# Reshaping a nanobody against mitochondrial oligoribonuclease

The starting design is a 121-residue nanobody that rests all three of its binding loops (CDRs), and part of its framework, against mitochondrial oligoribonuclease from Ecdysozoa. The structures and binding effects here are computed, so experiments might tell a different story.

Target sequence: MSQMVGKMGRLVWIDCEMTGLDHEKQTLVEIAVILTDKDLNILDFLANETVKQACPLAGNSVHLDRRFIAKYMPRLDKHLHYRIVDVSTIKELAARWYPKEFKKAPLKRQTHRALDDIRESIEELRYYRSSIFHQ

Starting nanobody: QVQLVETGGGSVQAGDSLTLSCAASERIDSIVVMGWYRQVPGKEREPVAALYLDTDAINYADSVEGRFTISRDNAKNTMYLRMSSLKPEDTAVYYCAALDISSSPYLFSYWGQGTQVTVSS

Computed backbone of the complex, before any changes:
């Protein structure tokens, strides 16, 4: 139990860039993974390990990534906690309940690089944490 | 660490067949995806075919479906790409890749050195 205290609240951020119009035939183009602590600080992935089923999957519209991972990479799926942290859900709520803050959210470059997309998702969640969540 | 070595590239005429091999230096039970990618100079690397090892599912890029077949021989730790009905637009450097995952969500991509395929009209 004590060895897990520093690892509580960590998130595994995954972005899968895929091709294909048919959901059942998507082909993986690129994948990126970042680990963050509970305060959204990026952790050195090489020096850290995740505890099985302790880390929710995080990202934008990440239920789509989860579906792909569950279908094609069930060992990875089973390692992650069953819950997700979907920044797109927060974005949708911000648009409805905090439209001023929503309009000021950082613009995304849309480079279509998996690592860039993850970093932008983390920055987006940091923005909403500071702008619409009570601290 | 896994090393991947592609062989079987070469120059052929349109309509010919060619088979590429990707030999892995050792068997790794934590590999979850193996695939073939190709790159034309000046363009982004694009996926050609993927084999998802946990499920044995296979996906092909639309441009090669029906013409290319991915397969593997587990005893030899080797993946193959049989390319039939080759077209000049299939000319590229072909790379094999493997996505390795352990009991943690560390994702490592291993890539081969590439092998040139040239298809003349």
């Amino acid at each position: 139990m004590s060895q897990m205290v520093g690892k509580m609240g960590r998130l595994v951020w995954i972005d899968c860039e895929m091709t294909g119009l048919d959901h059942e035939k998507q082909t993986l183009v690129e994948i990126a993974v970042i680990l963050t602590d509970k305060d959204l600080n990026i952790l050195d992935f090489l020096a850290n390990e995740t505890v099985k089923q302790a880390c929710p999957l995080a990202g934008n519209s990440v239920h789509l990534d989860r579906r792909f991972i569950a279908k094609y990479m069930p060992r990875l799926d089973k390692h992650l906690h069953y819950r997700i942290v979907d920044v797109s859900t927060i974005k949708e709520l911000a648009a409805r309940w905090y439209p001023k803050e929503f309009k000021k959210a950082p613009l995304k470059r849309q480079t279509h690089r998996a690592l860039d997309d993850i970093r932008e998702s983390i920055e987006e969640l940091r923005y909403y944490r500071s702008s619409i969540f009570h601290q | 660490q896994v090393q991947l070595v592609e062989t079987g590239g070469g120059s052929v005429q349109a309509g010919d067949s060619l088979t590429l091999s990707c030999a892995a230096s050792e068997r790794i039970d934590s590999i979850v995806v193996m695939g073939w990618y190709r790159q034309v100079p000046g363009k982004e690397r694009e996926p050609v075919a993927a084999l998802y090892l946990d499920t044995d599912a296979i996906n092909y890029a639309d441009s090669v479906e029906g013409r290319f077949t991915i397969s593997r021989d587990n005893a030899k730790n080797t993946m193959y790409l049989r390319m039939s009905s080759l077209k000049p637009e299939d000319t590229a450097v072909y790379y094999c890749a493997a996505l390795d995952i352990s009991s943690s969500p560390y994702l490592f991509s291993y890539w081969g050195q590439g092998t040139q395929v040239t298809v003349s009209s």

Numbering runs sequentially along each chain, not by an antibody scheme.

CDR1 lies against target Met73 and Arg75. In CDR2, Tyr52 meets the target's aromatic pair, Phe68 and Tyr72, while Asp54 forms a salt bridge with target Arg75. CDR3 reaches target residues including Phe45, Glu49, Leu76 and His79. Each round makes replacements in the working design, the best so far, and is judged against it.

## Round 1

Is binding lost with p.Tyr52Phe + p.Ile101Leu + p.Phe108Leu?

Prediction: No, it's about the same. The pose shifts, but Phe52 keeps the target's aromatic pair, suggesting that the hydroxyl is dispensable. Leu101 still meets target Leu76, and position 108 grazes target Ile31 instead of Leu46. The replacements are not kept.

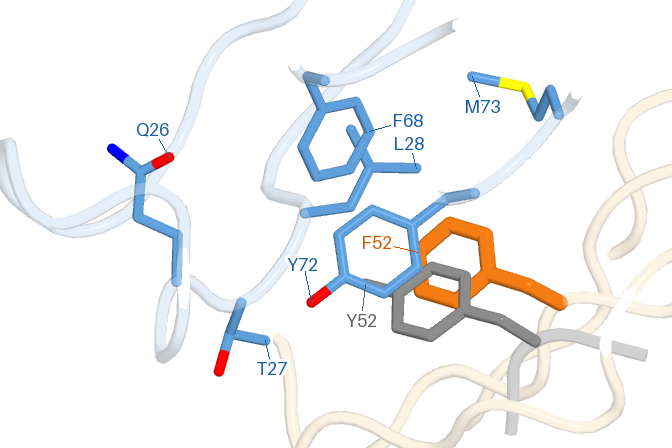
Close-up of p.Tyr52Phe, with the old side chain gray, the new one orange, and target residues including Phe68 and Tyr72 blue. These views use one predicted model apiece and draw its polar contacts as dashes; the discussion ignores those that don't recur across predictions.

## Round 2

Does the p.Asp54Ser + p.Ile101Leu variant hold the target as well as before?

Prediction: No, it holds far less well, and finds no reliable placement. Serine cannot reproduce Asp54's salt bridge to target Arg75. Since Leu101 is tolerated in round 1, losing the aspartate is the likelier cause.

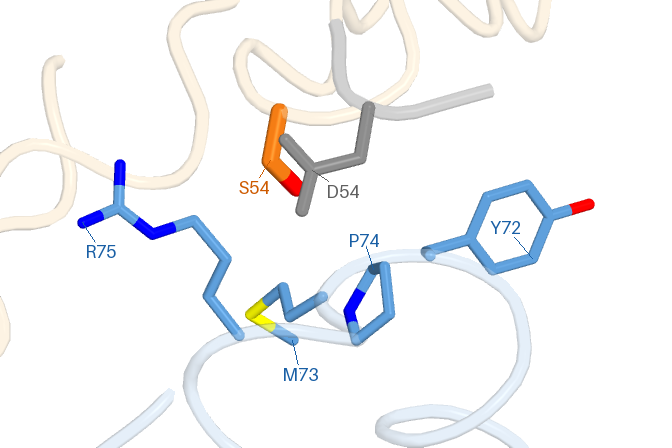
p.Asp54Ser beside target Pro74 and Arg75.

## Round 3

Would p.Asn59Leu + p.Pro105Gly compromise the binder's hold?

Prediction: Unlikely; the hold would probably tighten. Asn59's hydrogen bonds to target Gln26 and Tyr72 give way to Leu59 nestling against Gln26, Thr27, Phe68 and Tyr72, a plausible fit for a nonpolar side chain. Gly105 makes backbone hydrogen bonds to target Thr50 and His79, where proline only rested. The pose also shifts, so credit is shared or uncertain. Both replacements enter the working design.

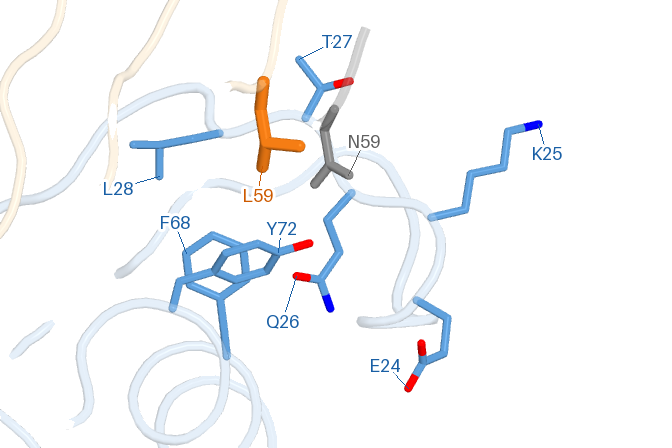
p.Asn59Leu among target Gln26, Thr27, Phe68 and Tyr72.

## Round 4

Does p.Asp29Asn + p.Asp54Tyr + p.Ser104Asn help or harm binding?

Prediction: It harms it greatly, leaving no trustworthy pose. Asp29 binds target Arg75 through its backbone, and Ser104 only brushes target Glu49. Suspicion again falls on losing Asp54's salt bridge.

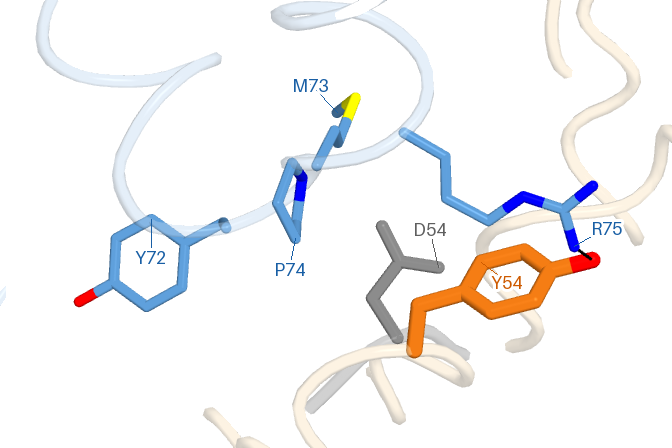
p.Asp54Tyr near target Met73, Pro74 and Arg75.

## Round 5

Is binding lost with p.Ser30Asn + p.Tyr52Asp + p.Gly105Glu?

Prediction: Yes, it declines sharply, and the new contacts are uncertain. Aspartate brings a charge to the nonpolar patch of target Phe68, Tyr72 and Met73, while glutamate may disturb Gly105's backbone bonds. Either could be costly.

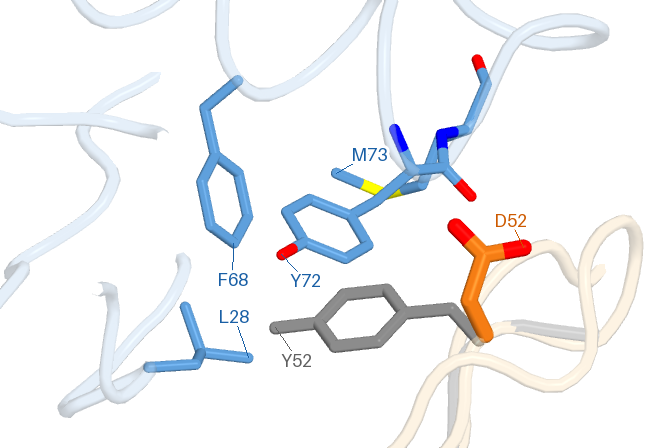
p.Tyr52Asp overlaid on the earlier pose, with target Phe68, Tyr72 and Met73.

## Round 6

Does the p.Val33Thr + p.Tyr52Lys + p.Leu59Tyr variant hold on as well as before?

Prediction: No, far less well, with no dependable pose. Binder Val33 and Tyr52 both touch target Met73, which may suit threonine and lysine poorly. The larger Tyr59 could also crowd the target's aromatic pair.

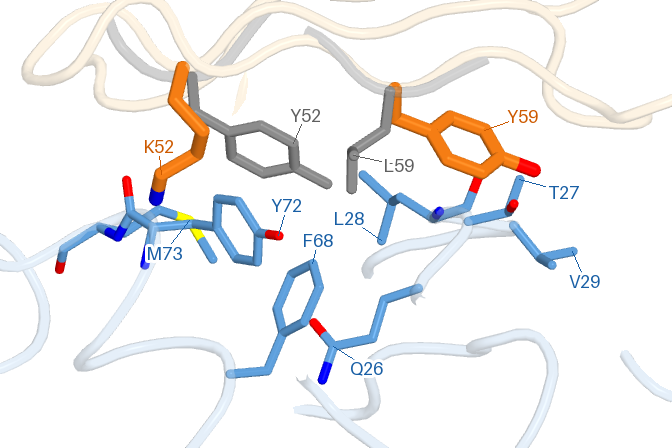
p.Tyr52Lys + p.Leu59Tyr overlaid on the earlier pose, with target Thr27, Phe68 and Tyr72.

## Round 7

Would p.Asp29Leu + p.Tyr52Glu + p.Asp54Tyr compromise the hold?

Prediction: Yes, probably severely. No convincing complex emerges. CDR2 gives up both its ring against target Phe68 and Tyr72 and its charge pairing with target Arg75, and the two effects cannot be separated.

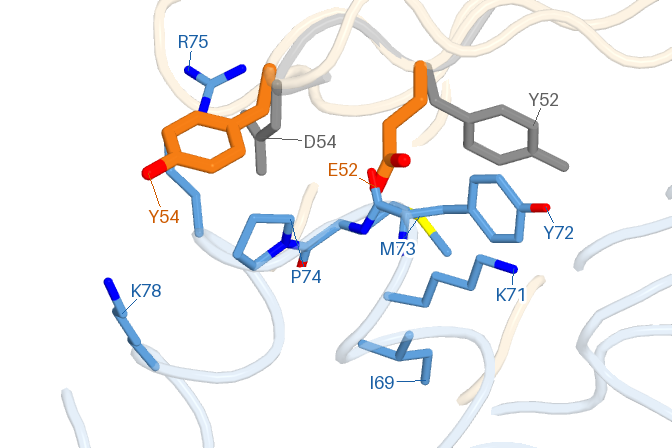
p.Tyr52Glu + p.Asp54Tyr overlaid on the earlier pose, with target Tyr72 and Arg75.

## Round 8

Does p.Tyr52Gln + p.Gly105Lys + p.Tyr106Arg help or harm binding?

Prediction: It harms it badly, and the pose is unresolved. The replacements disturb Tyr52's aromatic packing, Gly105's approach to target Thr50 and His79, and Tyr106's seat on target Asn48 and Glu49. Any might contribute.

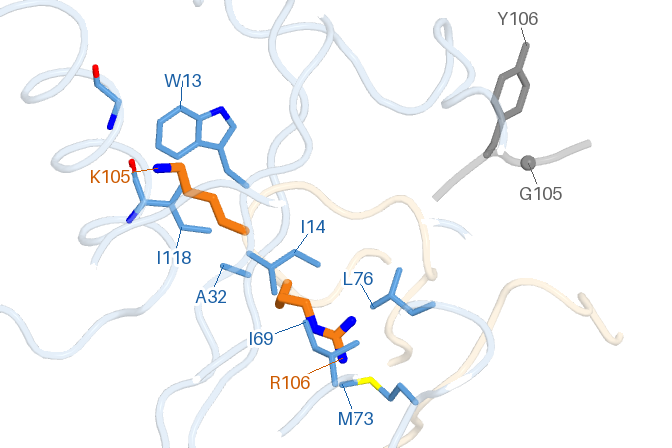
p.Gly105Lys + p.Tyr106Arg overlaid on the earlier pose, with target Trp13, Met73 and Leu76.

## Round 9

Is binding lost with p.Ile31Pro + p.Val33Ile + p.Leu59Asp?

Prediction: Yes, it declines, though the binder still docks. Pro31 keeps the backbone bond to target Arg75, and Ile33 stays on target Met73. Asp59 gains a hydrogen bond to target Leu28's backbone but leaves the aromatic pair. That may be a poor trade, although contacts also rearrange elsewhere.

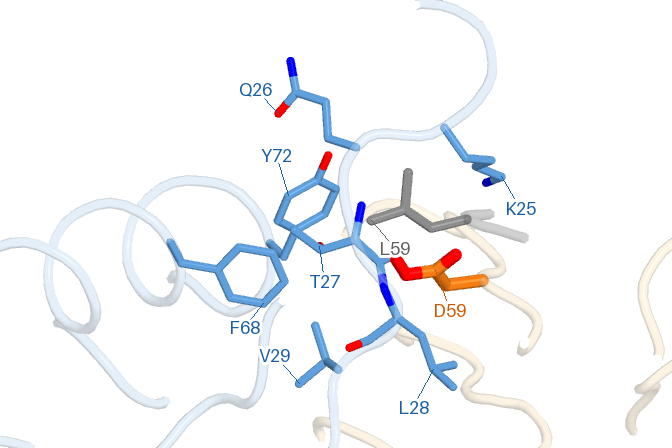
p.Leu59Asp with target Thr27, Leu28, Phe68 and Tyr72.

## Round 10

Does the p.Ser30Asn + p.Tyr52Glu + p.Ser104Phe variant hold on as well as before?

Prediction: No, its hold is much weaker and its placement unclear. Both serines only skim the target, at Arg75 and Glu49, so swapping the well-packed Tyr52 for an acid seems the likeliest problem.

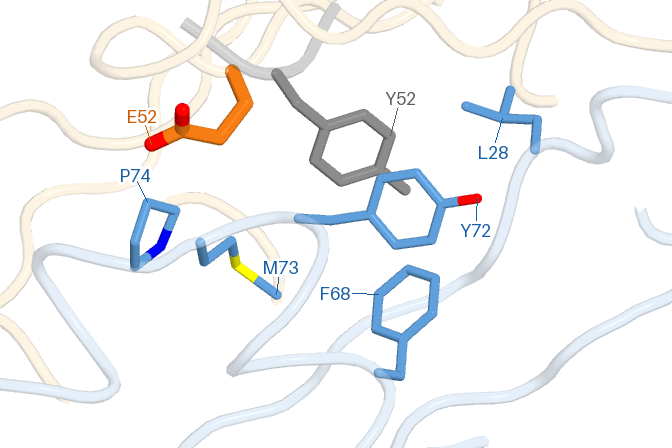
p.Tyr52Glu facing target Phe68, Tyr72 and Met73.

## Round 11

Would p.Val32Ile + p.Leu99Thr + p.Ser104Asp compromise the hold?

Prediction: Yes, probably by a lot. Threonine shortens the side chain that reaches target Val33, and Asp104 might repel target Glu49. Ile32 adds bulk by target Met73 and Arg75. Without a credible pose, these remain guesses.

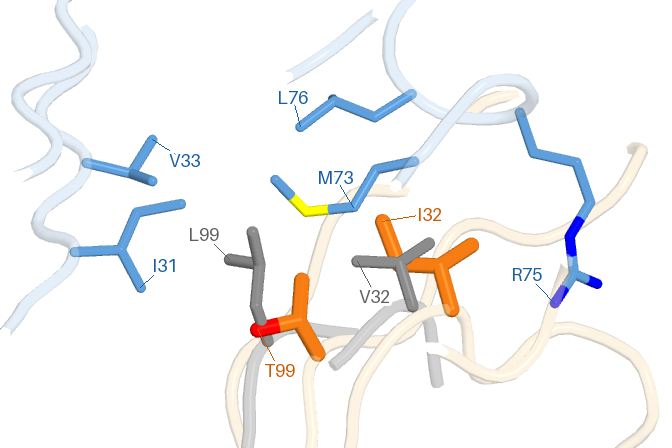
p.Val32Ile + p.Leu99Thr with target Val33, Met73 and Arg75.

## Round 12

Does p.Leu59Ile + p.Leu107Ile + p.Phe108Leu help or harm binding?

Prediction: It harms it greatly, despite the conservative chemistry. Leu59 fits the aromatic pair, Leu107 meets target Val12, Phe45, Leu76 and His79, and Phe108 touches target Leu46. Side-chain shape may matter, but there are no reliable new contacts to explain the drop.

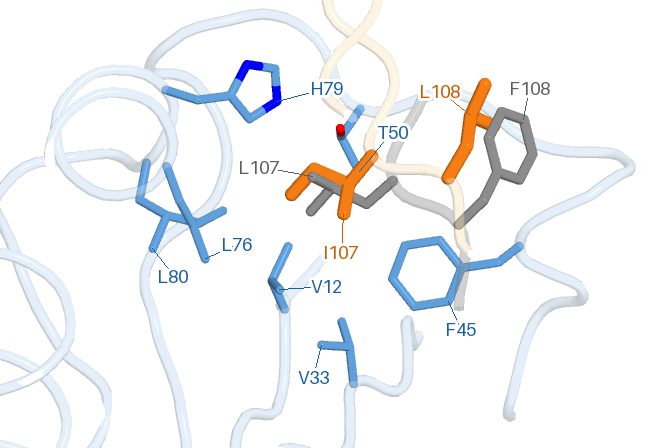
p.Leu107Ile + p.Phe108Leu with target Val12, Phe45, Leu76 and His79.

## Round 13

Is binding lost with p.Tyr52Asn + p.Ser104Asp + p.Tyr106Arg?

Prediction: Yes, it falls steeply, with no settled pose. Asparagine probably cannot cover the target's aromatic patch as Tyr52 does. Two new charges near target Glu49 complicate the interpretation.

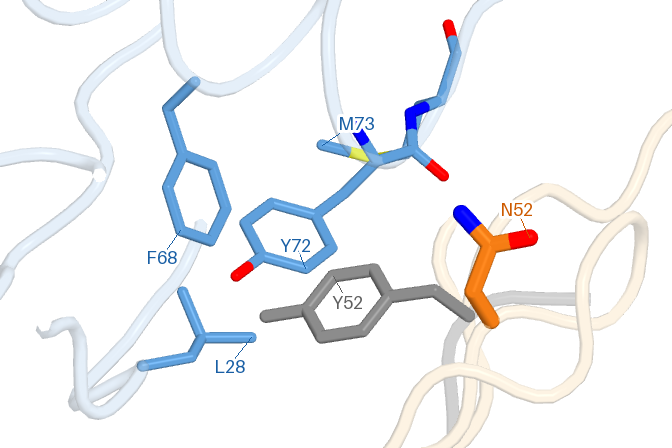
p.Tyr52Asn overlaid on the earlier pose, with target Phe68, Tyr72 and Met73.

## Round 14

Does the p.Leu99Asp + p.Ser104Ala + p.Leu107Ser variant hold on as well as before?

Prediction: No, far less well, and it cannot be placed reliably. Leu99 covers target Val33, while Leu107 covers a patch including target Phae45 and Leu76. Small polar substitutes would probably forfeit that hydrophobic burial.

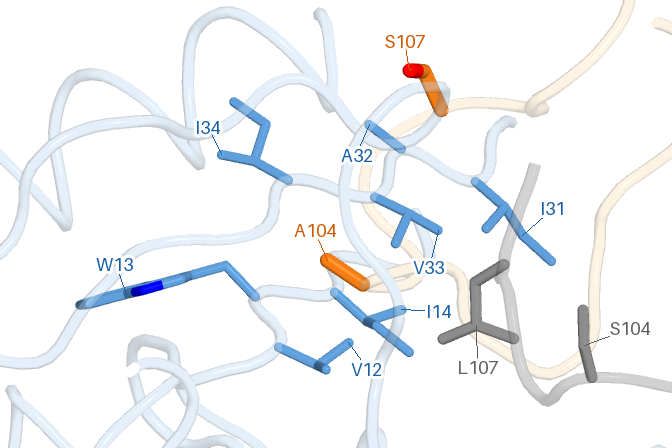
p.Ser104Ala + p.Leu107Ser overlaid on the earlier pose, with target Val12, Ile31 and Val33.

## Round 15

Would p.Thr55Glu + p.Gly105His compromise the hold?

Prediction: Yes, probably severely, leaving the pose in doubt. Glutamate adds charge where Thr55 touches target Tyr72. Histidine may not fit where glycine's backbone approaches target Thr50 and His79. The working design is still the one from round 3.

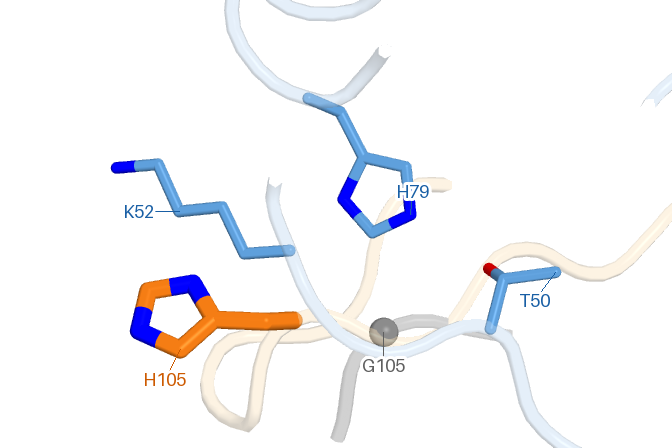
p.Gly105His beside target Thr50, Lys52 and His79.

## Round 16

Does p.Thr55Val + p.Ser102Gly + p.Tyr106Arg help or harm binding?

Prediction: It helps. Val55 keeps threonine's contact with target Tyr72, now without a hydroxyl, and position 102 has no consistent contact before or after. Arg106 leaves target Asn48, hydrogen-bonds to target Leu46's backbone and stays against target Glu49, whose charge may suit it. Arginine alone is thus unlikely to explain rounds 8 and 13. All three replacements carry forward, their contributions unseparated.

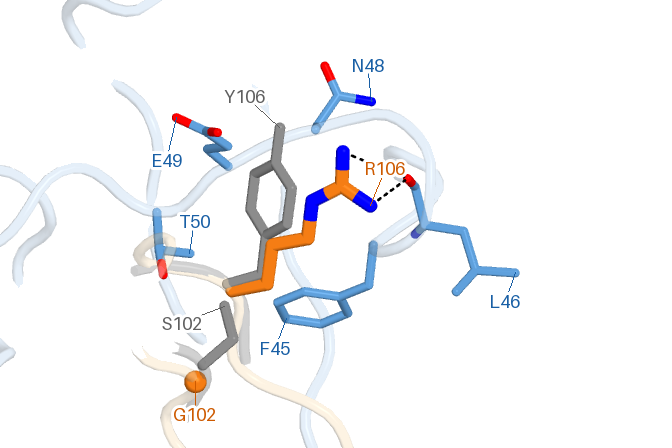
p.Ser102Gly + p.Tyr106Arg with target Leu46, Asn48 and Glu49.

## Round 17

Is binding lost with p.Tyr52Arg + p.Leu107Val + p.Ser109Thr?

Prediction: Yes, it declines sharply, with no clear docking. Arginine brings charge to the aromatic patch, and valine may fall short of Leu107's partners, now target Val33, Phe45 and Leu76. Ser109 merely grazes target Ile31. The working design stands.

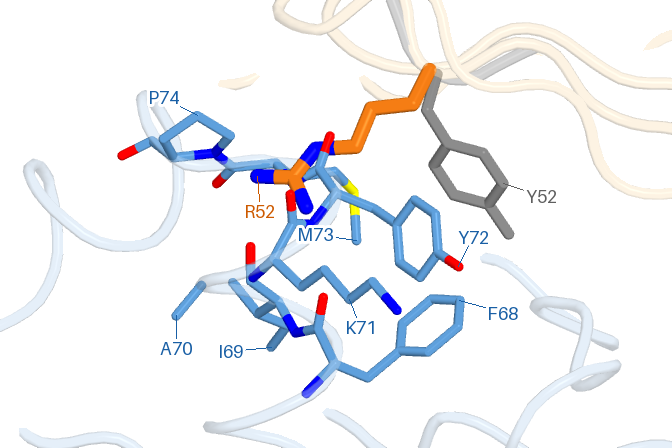
p.Tyr52Arg overlaid on the earlier pose, with target Phe68, Tyr72 and Met73.

## Round 18

Does the p.Val32Leu + p.Tyr52Phe + p.Ile101Leu variant hold on as well as before?

Prediction: Yes, and even better. Leu32 keeps target Met73 and Arg75 and adds Leu76. Phe52 adds target Ile31 to tyrosine's contacts, while position 101 moves from target Arg75 and Leu76 to His79. Fuller nonpolar packing may explain the gain. Phe52 and Leu101 also appear in the neutral round 1, but in a different background, so Leu32 cannot take sole credit. All three are kept.

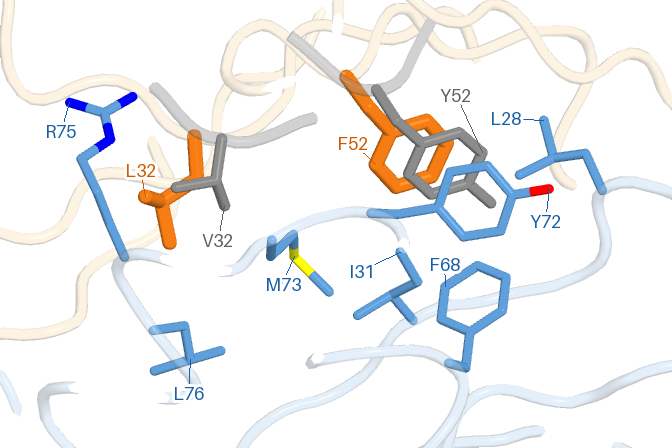
p.Val32Leu + p.Tyr52Phe with target Ile31, Phe68, Met73 and Leu76.

## What this target wants

The best design comes from round 18 and combines the replacements of rounds 3, 16 and 18. It is predicted to bind far better than the start, with moderate confidence in the modelled interface.

Final nanobody: QVQLVETGGGSVQAGDSLTLSCAASERIDSILVMGWYRQVPGKEREPVAALFLDVDAILYADSVEGRFTISRDNAKNTMYLRMSSLKPEDTAVYYCAALDLGSSGRLFSYWGQGTQVTVSS

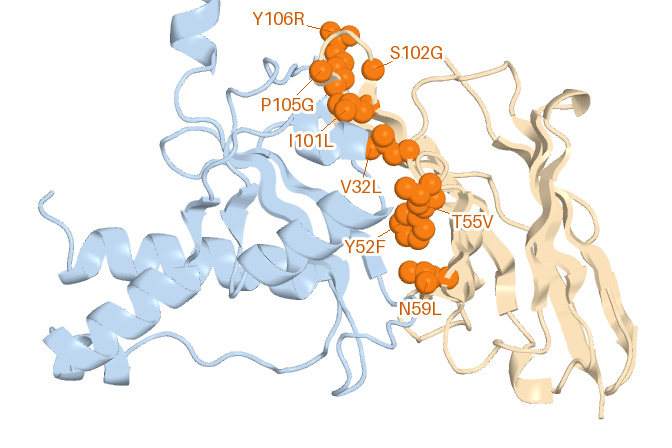
The final complex, with the target pale blue, the binder pale orange and side chains that differ from the start as orange spheres.

The predictions favor nonpolar cover for target Phe68, Tyr72 and Met73: an aromatic ring at binder position 52, supported by Leu59, Val55 and Leu32. They also favor Asp54 opposite target Arg75, which the CDR1 backbone grips as well.

In CDR3, they favor Gly105, whose backbone bonds to target Thr50, and Leu107 against target Val33, Phase45 and Leu76. Between them, Arg106 forms a salt bridge with target Glu49 in the final model.

The predictions disfavor charged or amide side chains at binder position 52, losing Asp54, large residues at 105, and replacing the leucines at 59, 99 and 107. Even a set of similar hydrophobic residues can fare badly. Because every round changes several positions, these preferences are inferences from recurring patterns.